# Mutating a minibinder against a Picosynechococcus NACHT-associated protein

The target is the NACHT C-terminal Cysteine and Histidine-containing domain-containing protein from Picosynechococcus sp. PCC 7003.

Target sequence: MQTDTISQTLPARRRTAKRISERSLQPKSSREQALASQSLLKKLNKETNLDQRTRLVARLSAYVPDHPEIIPNLLTALRQARRKSTLKLAVDTLGQLIDLEQLPLVLPQVKHIYQTVTPNSPNRRYCYKLLWDWSKTLPYEAFQQAWSSC

Starting binder, the first baseline: QEEEEEEEEDEILGDSEEDIEEFIDEFAEEMADYIIENNISPEEFEKDMEPIYSMMDSLKDRFKDRLYKKLYKRLQ

All structures here are computed, and each mutation's effect is inferred from the predicted interface rather than measured.

## D10->T + E11->L + L13->I

All three positions lie in a binder loop. D10 rests against target R83, while E11 and L13 form backbone hydrogen bonds with target K84 and R82, respectively. L13 also nestles among target K84, P122 and Y126.

Predicted binding is sharply reduced, and the baseline stays. The new residues only graze the target, and both backbone bonds disappear. The loop probably needs this pairing, though no single mutation can be blamed.

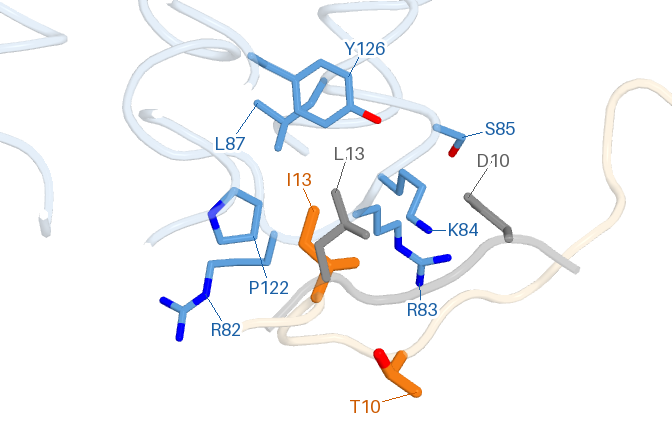
L13->I and D10->T near target R82, R83, K84 and Y126, with old side chains gray, new ones orange and target residues blue. Each close-up shows one of several predicted models, with close polar atoms joined by dashes; the text counts only contacts that most of the models share.

## D10->N + G14->T

In the same loop, D10 touches target R83, and the G14 backbone hydrogen-bonds to target R125. Predicted binding is essentially unchanged, so neither mutation is kept. N10 has no steady partner, while T14 preserves the backbone bond. The D10 contact seems dispensable, and position 14 apparently has room for a small side chain.

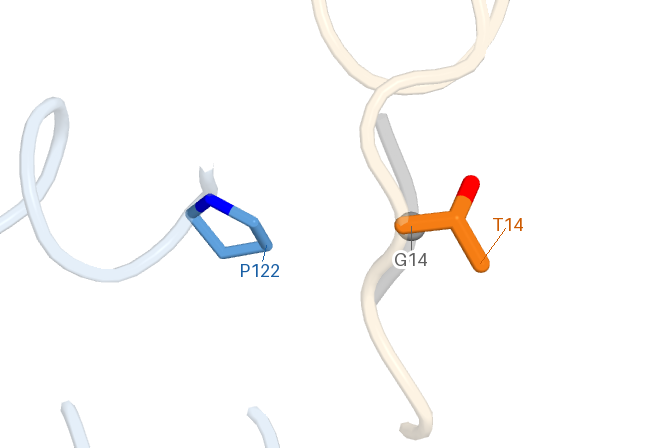
G14->T beside target P122.

## I12->E + D15->R

Loop residue I12 lies against target R82 and R83, and D15 against target N120. The pair is predicted to destabilize the complex severely and is dropped.

E12 makes a salt bridge with target R82 and R15 a hydrogen bond to target T118, so the contacts alone don't explain the loss. One possibility is that arginine at 15 is unwelcome near the positive charge of target R125.

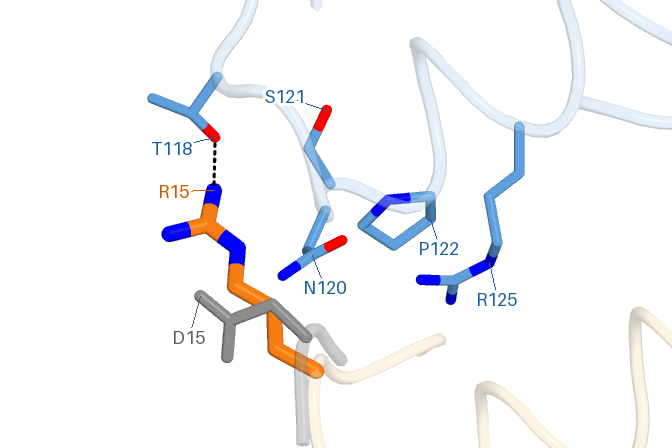
D15->R among target T118, N120 and R125.

## I12->L + M55->L

I12 contacts target R82 and R83. M55, in binder helix 3, sits among target Y114, Y128, L131 and W147, with backbone hydrogen bonds to both tyrosines.

The mutant leaves predicted binding about where it was, and the baseline stands. The leucines reproduce every contact except that with target L131, suggesting that neither site demands its original shape.

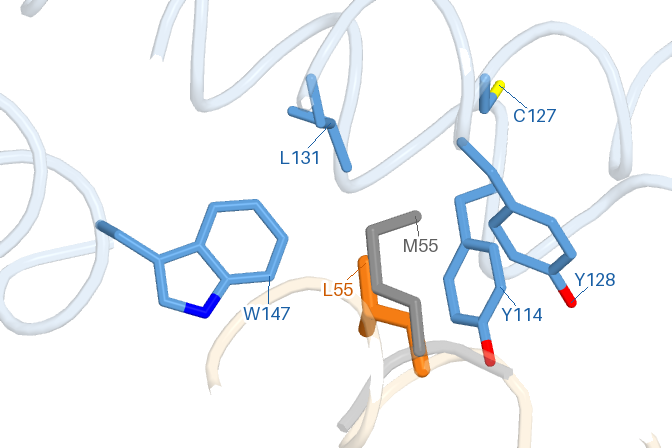
M55->L with target Y114, Y128, L131 and W147.

## I12->E + P51->I + M55->A

I12 leans on target R82 and R83. In helix 3, P51 meets target Q144 and W147, and M55 reaches target Y114, Y128, L131 and W147. Together these mutations are predicted to stabilize the complex, and the mutant becomes the baseline.

I51 adds target F143 to the proline's contacts. A55 still touches both tyrosines, E12 retains only target R83, and binder D57 loses its salt bridge to target R124. Isoleucine plausibly covers the aromatic patch better, and replacing proline may steady the helix, but the contributions aren't separated. Since E12 is tolerated here, D15->R becomes the likelier cause of the earlier loss.

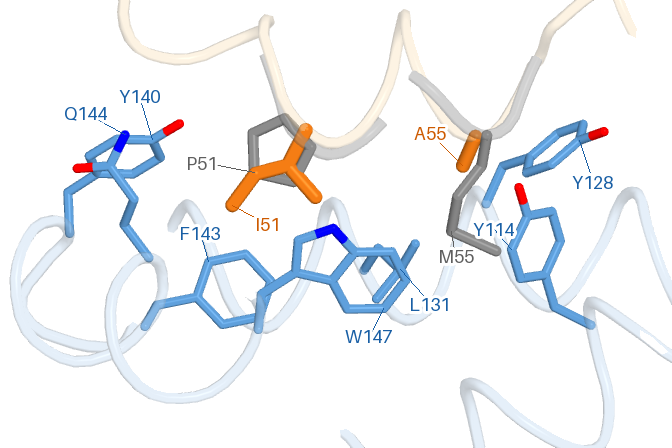
M55->A and P51->I with target Y114, Y128, F143 and W147.

## E4->Y + F23->Y

E4, in binder helix 1, has no lasting target contact. F23, in helix 2, is surrounded by target R125, Y126, Y128 and K129. The mutant is predicted to diminish binding greatly and is discarded.

Y4 finds no partner either, which points to position 23. Y23 hydrogen-bonds to the backbone of target R125 but loses Y126, and binder I20 comes away from R125. The added hydroxyl probably displaces the ring from a snug site.

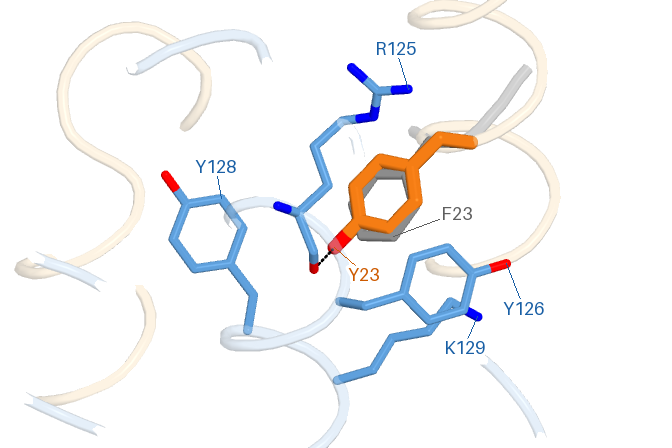
F23->Y among target R125, Y126, Y128 and K129.

## E11->K + L13->R

E11 and L13 pair the binder loop with the backbone of target K84 and R82, and L13 also touches target K84, P122 and Y126. Predicted binding falls steeply, leaving the baseline in place.

K11 only brushes K84. R13 keeps its backbone bond but leaves the leucine's site, putting a positive charge beside target R82. Lost hydrophobic packing and charge repulsion likely both contribute.

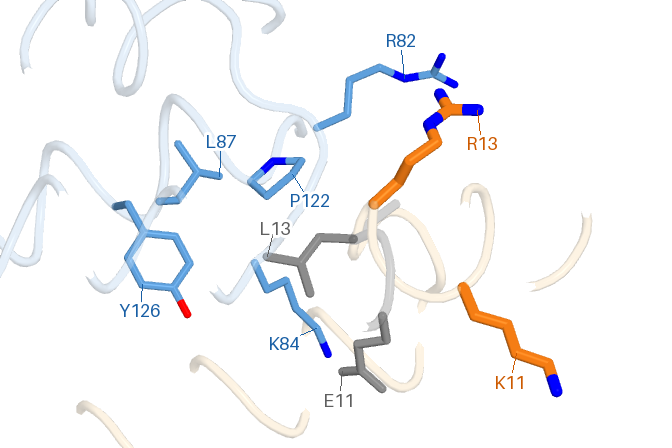
L13->R and E11->K near target R82, K84, P122 and Y126.

## G14->Q + I52->W

G14 bonds through its backbone to target R125, while I52 in helix 3 lies against target L131 and W132. This combination is predicted to destabilize the complex strongly and is not kept.

W52 reaches additionally to target Y128 and S135, but the binder shifts. Q14 has no steady contact, and binder E11 loses its backbone bond to target K84. Either larger side chain could be forcing the move.

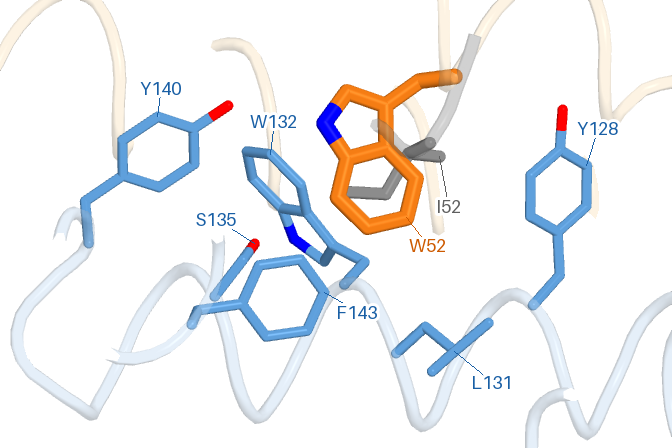
I52->W with target Y128, L131, W132 and S135.

## E9->M + L13->K + F23->W

E9, in helix 1, makes a backbone hydrogen bond to target S85. L13 touches target K84, P122 and Y126, and F23 meets target R125, Y126, Y128 and K129. Predicted binding is greatly reduced, and the baseline holds.

The binder shifts here too. M9 settles against target R82 and R83, K13 disengages, and W23 retains only R125 and Y128. As with tyrosine, the larger ring at 23 loses Y126, consistent with a tight site, although losing L13 may matter as much.

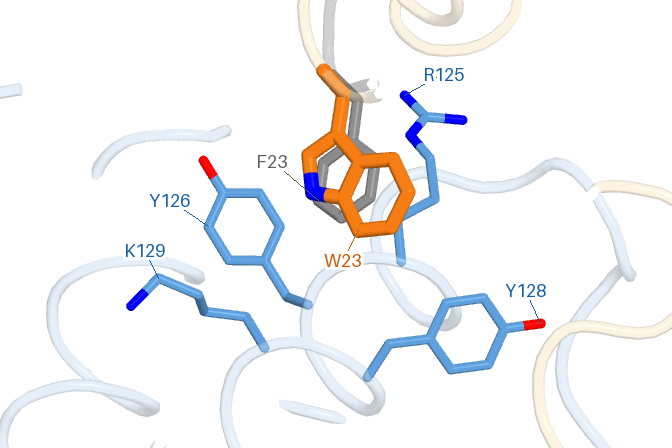
F23->W among target R125, Y126, Y128 and K129.

## F23->E + F27->Y + A55->L

Along helix 2, F23 and F27 together cover target R125, Y126, Y128, K129 and W132. A55 touches target Y114 and Y128. These changes are predicted to diminish binding severely, and none is carried forward.

E23 forms a salt bridge with R125 but gives up its other partners, and Y27 loses W132. L55 extends to target L131 and W147. Leucine at 55 was tolerated earlier, so the lost phenylalanine packing is the likelier cause.

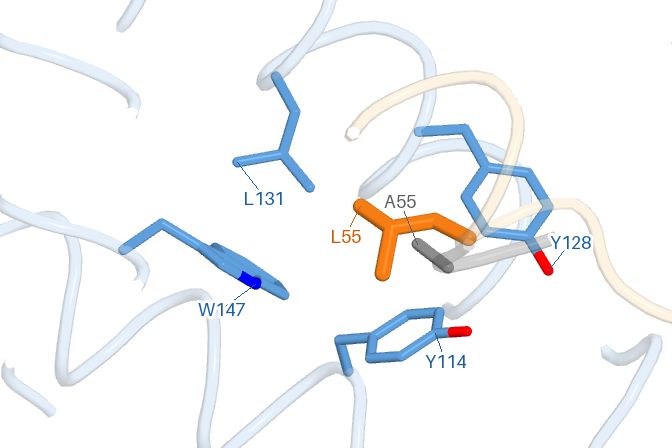
A55->L with target Y114, Y128, L131 and W147.

## L13->Y + D15->E + M49->Q

L13 sits among target K84, P122 and Y126, D15 touches target N120, and M49 in helix 3 rests on target W132. Predicted binding is reduced, so the baseline remains.

All three replacements keep those partners, with E15 adding target S121 and Q49 a hydrogen bond to target S135. The local contacts don't explain the decline. However, binder I20 loses target N120 and R125, so the larger loop residues may disturb neighboring packing.

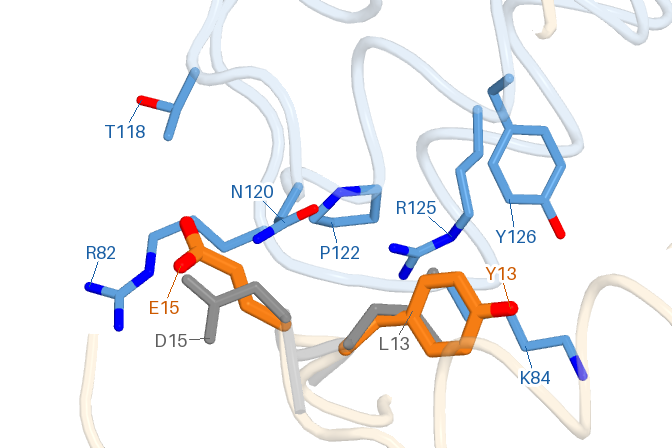
L13->Y and D15->E near target K84, N120, P122 and Y126.

## E12->K + E26->D + M49->Y

E12 contacts target R83, E26 in helix 2 forms a salt bridge with target K84, and M49 touches target W132. The mutant is predicted to destabilize the complex and is set aside.

K12 puts like charge next to R83, and D26 loses the salt bridge, presumably because it is too short. Binder F23 also loses target Y126. Y49 gains target S135 and Y140, but any benefit seems outweighed.

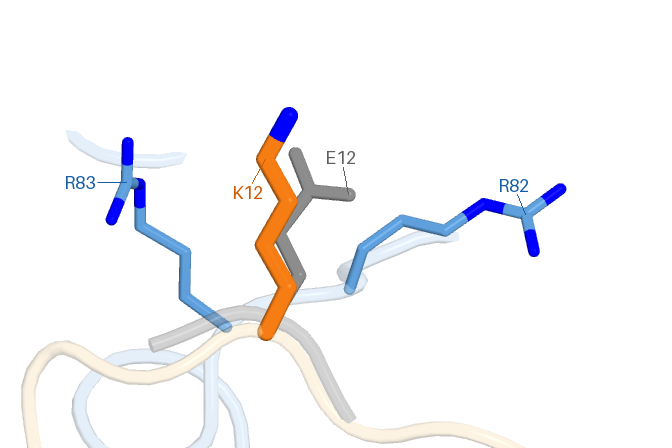
E12->K beside target R82 and R83.

## F27->L + K47->Q + A55->P

F27 lies across target Y128, K129 and W132. In helix 3, K47 has a backbone hydrogen bond to target Y140, and A55 meets target Y114 and Y128. Predicted binding drops far below the baseline, which is retained.

The binder changes position, with L27 losing K129, Q47 losing Y140 and P55 keeping only Y114. Proline lacks the amide hydrogen a helix uses and may distort helix 3, though the smaller side chain at 27 could also be responsible.

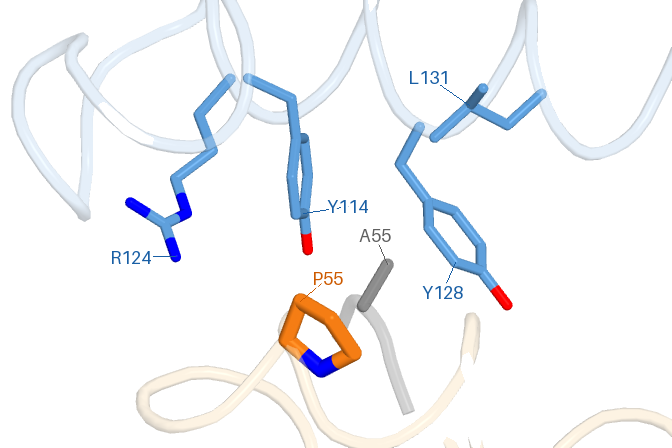
A55->P with target Y114, R124, Y128 and L131.

## E11->R + D48->Q

E11 lies against target K84 and pairs with its backbone, while D48 in helix 3 only skims target Y140. The two mutations are predicted to boost binding, and both enter the baseline.

R11 keeps the backbone bond, and Q48 now rests on target W132. Binder D10 and E22 gain salt bridges to target R83 and K84, respectively, and binder I51 reaches target Y140. A longer, neutral residue at 48 plausibly suits this aromatic surface better than aspartate, but neither mutation is tested alone.

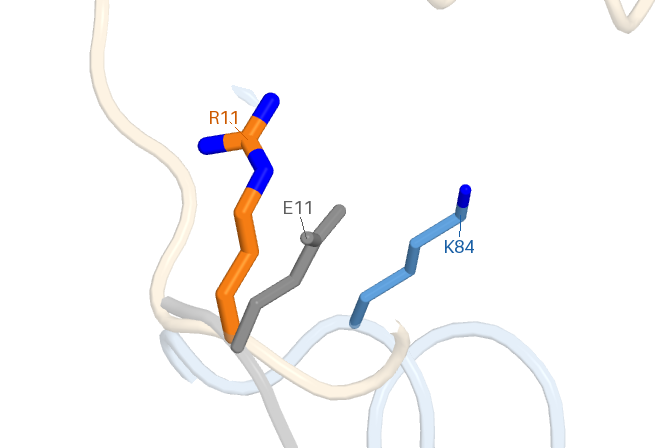
E11->R beside target K84.

## G14->S + E30->D

G14 has its backbone bond to target R125, and E30 in helix 2 forms a salt bridge with target K129. There is no appreciable change in predicted binding, and the baseline stays. Both interactions survive, although binder I51 loses target Y140. Unlike position 26, position 30 appears close enough to its lysine for the shorter acid.

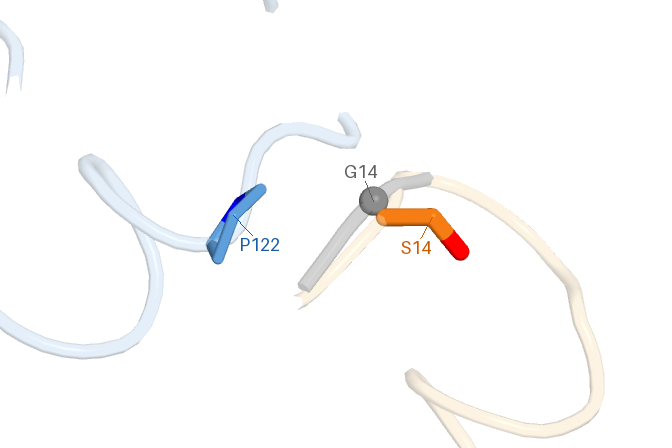
G14->S beside target P122.

## G14->S + D65->N

G14 hydrogen-bonds to target R125, whereas D65 in binder helix 4 has no persistent target contact. Predicted binding is effectively unchanged, and neither mutation is adopted. S14 keeps the bond and N65 remains unengaged, while binder F23 loses target Y128 without evident cost. Serine again seems an acceptable substitute for glycine.

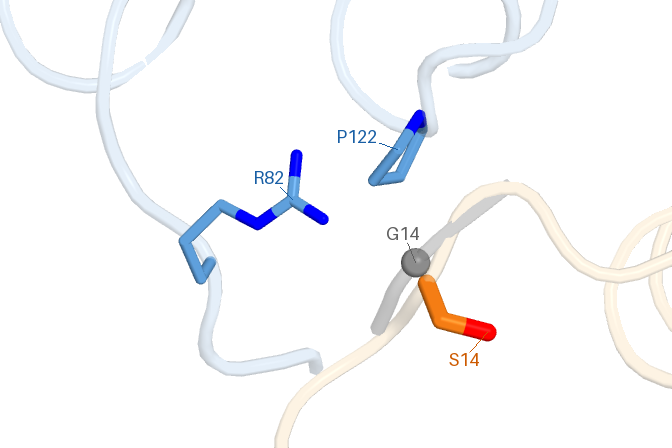
G14->S near target R82 and P122.

## What this target wants from a binder

The best design carries E11->R + I12->E + D48->Q + P51->I + M55->A. Its predicted binding is greatly improved over the start, and its interface is modelled with confidence.

Final sequence: QEEEEEEEEDRELGDSEEDIEEFIDEFAEEMADYIIENNISPEEFEKQMEIIYSAMDSLKDRFKDRLYKKLYKRLQ

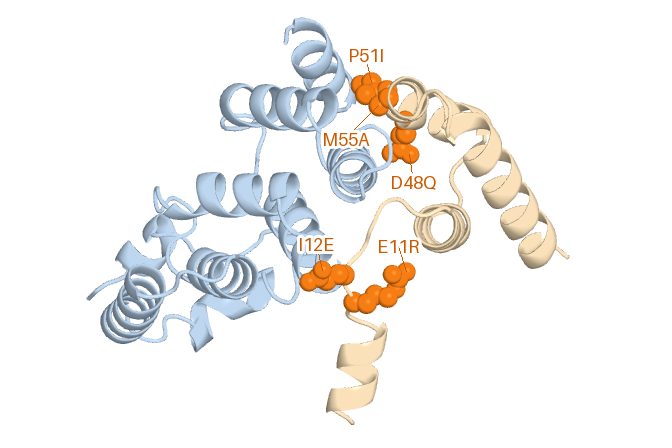
The whole final complex, with the target pale blue, the binder pale orange and side chains that differ from the start as orange spheres.

The predictions favor a binder loop whose backbone at 11 and 13 pairs with target K84 and R82, with leucine at 13 against target P122 and Y126. Glycine, serine and threonine all fit at 14. On helix 2, they favor phenylalanines at 23 and 27, covering the target helix from R125 to W132. Every mutant replacing L13, F23 or F27 has reduced predicted binding, though each carries other changes too.

On helix 3, the favored combination is isoleucine at 51 against target Y140, F143 and W147, with Q48, M49 and I52 around target W132. Position 55, facing target Y114 and Y128, accepts alanine, leucine or methionine. Binder acids complement the target's basic residues: D10 meets R83, E22 and E26 meet K84, and either acid at 30 meets K129.

With the same caution about combined mutations, the predictions argue against positive charge at binder positions 12, 13 and 15, although the best design has arginine at 11. They also disfavor larger rings or an acid at 23, a shorter acid at 26, tryptophan at 52 and proline at 55. A new hydrogen bond or salt bridge is not expected to repay the loss of well-fitted hydrophobic packing.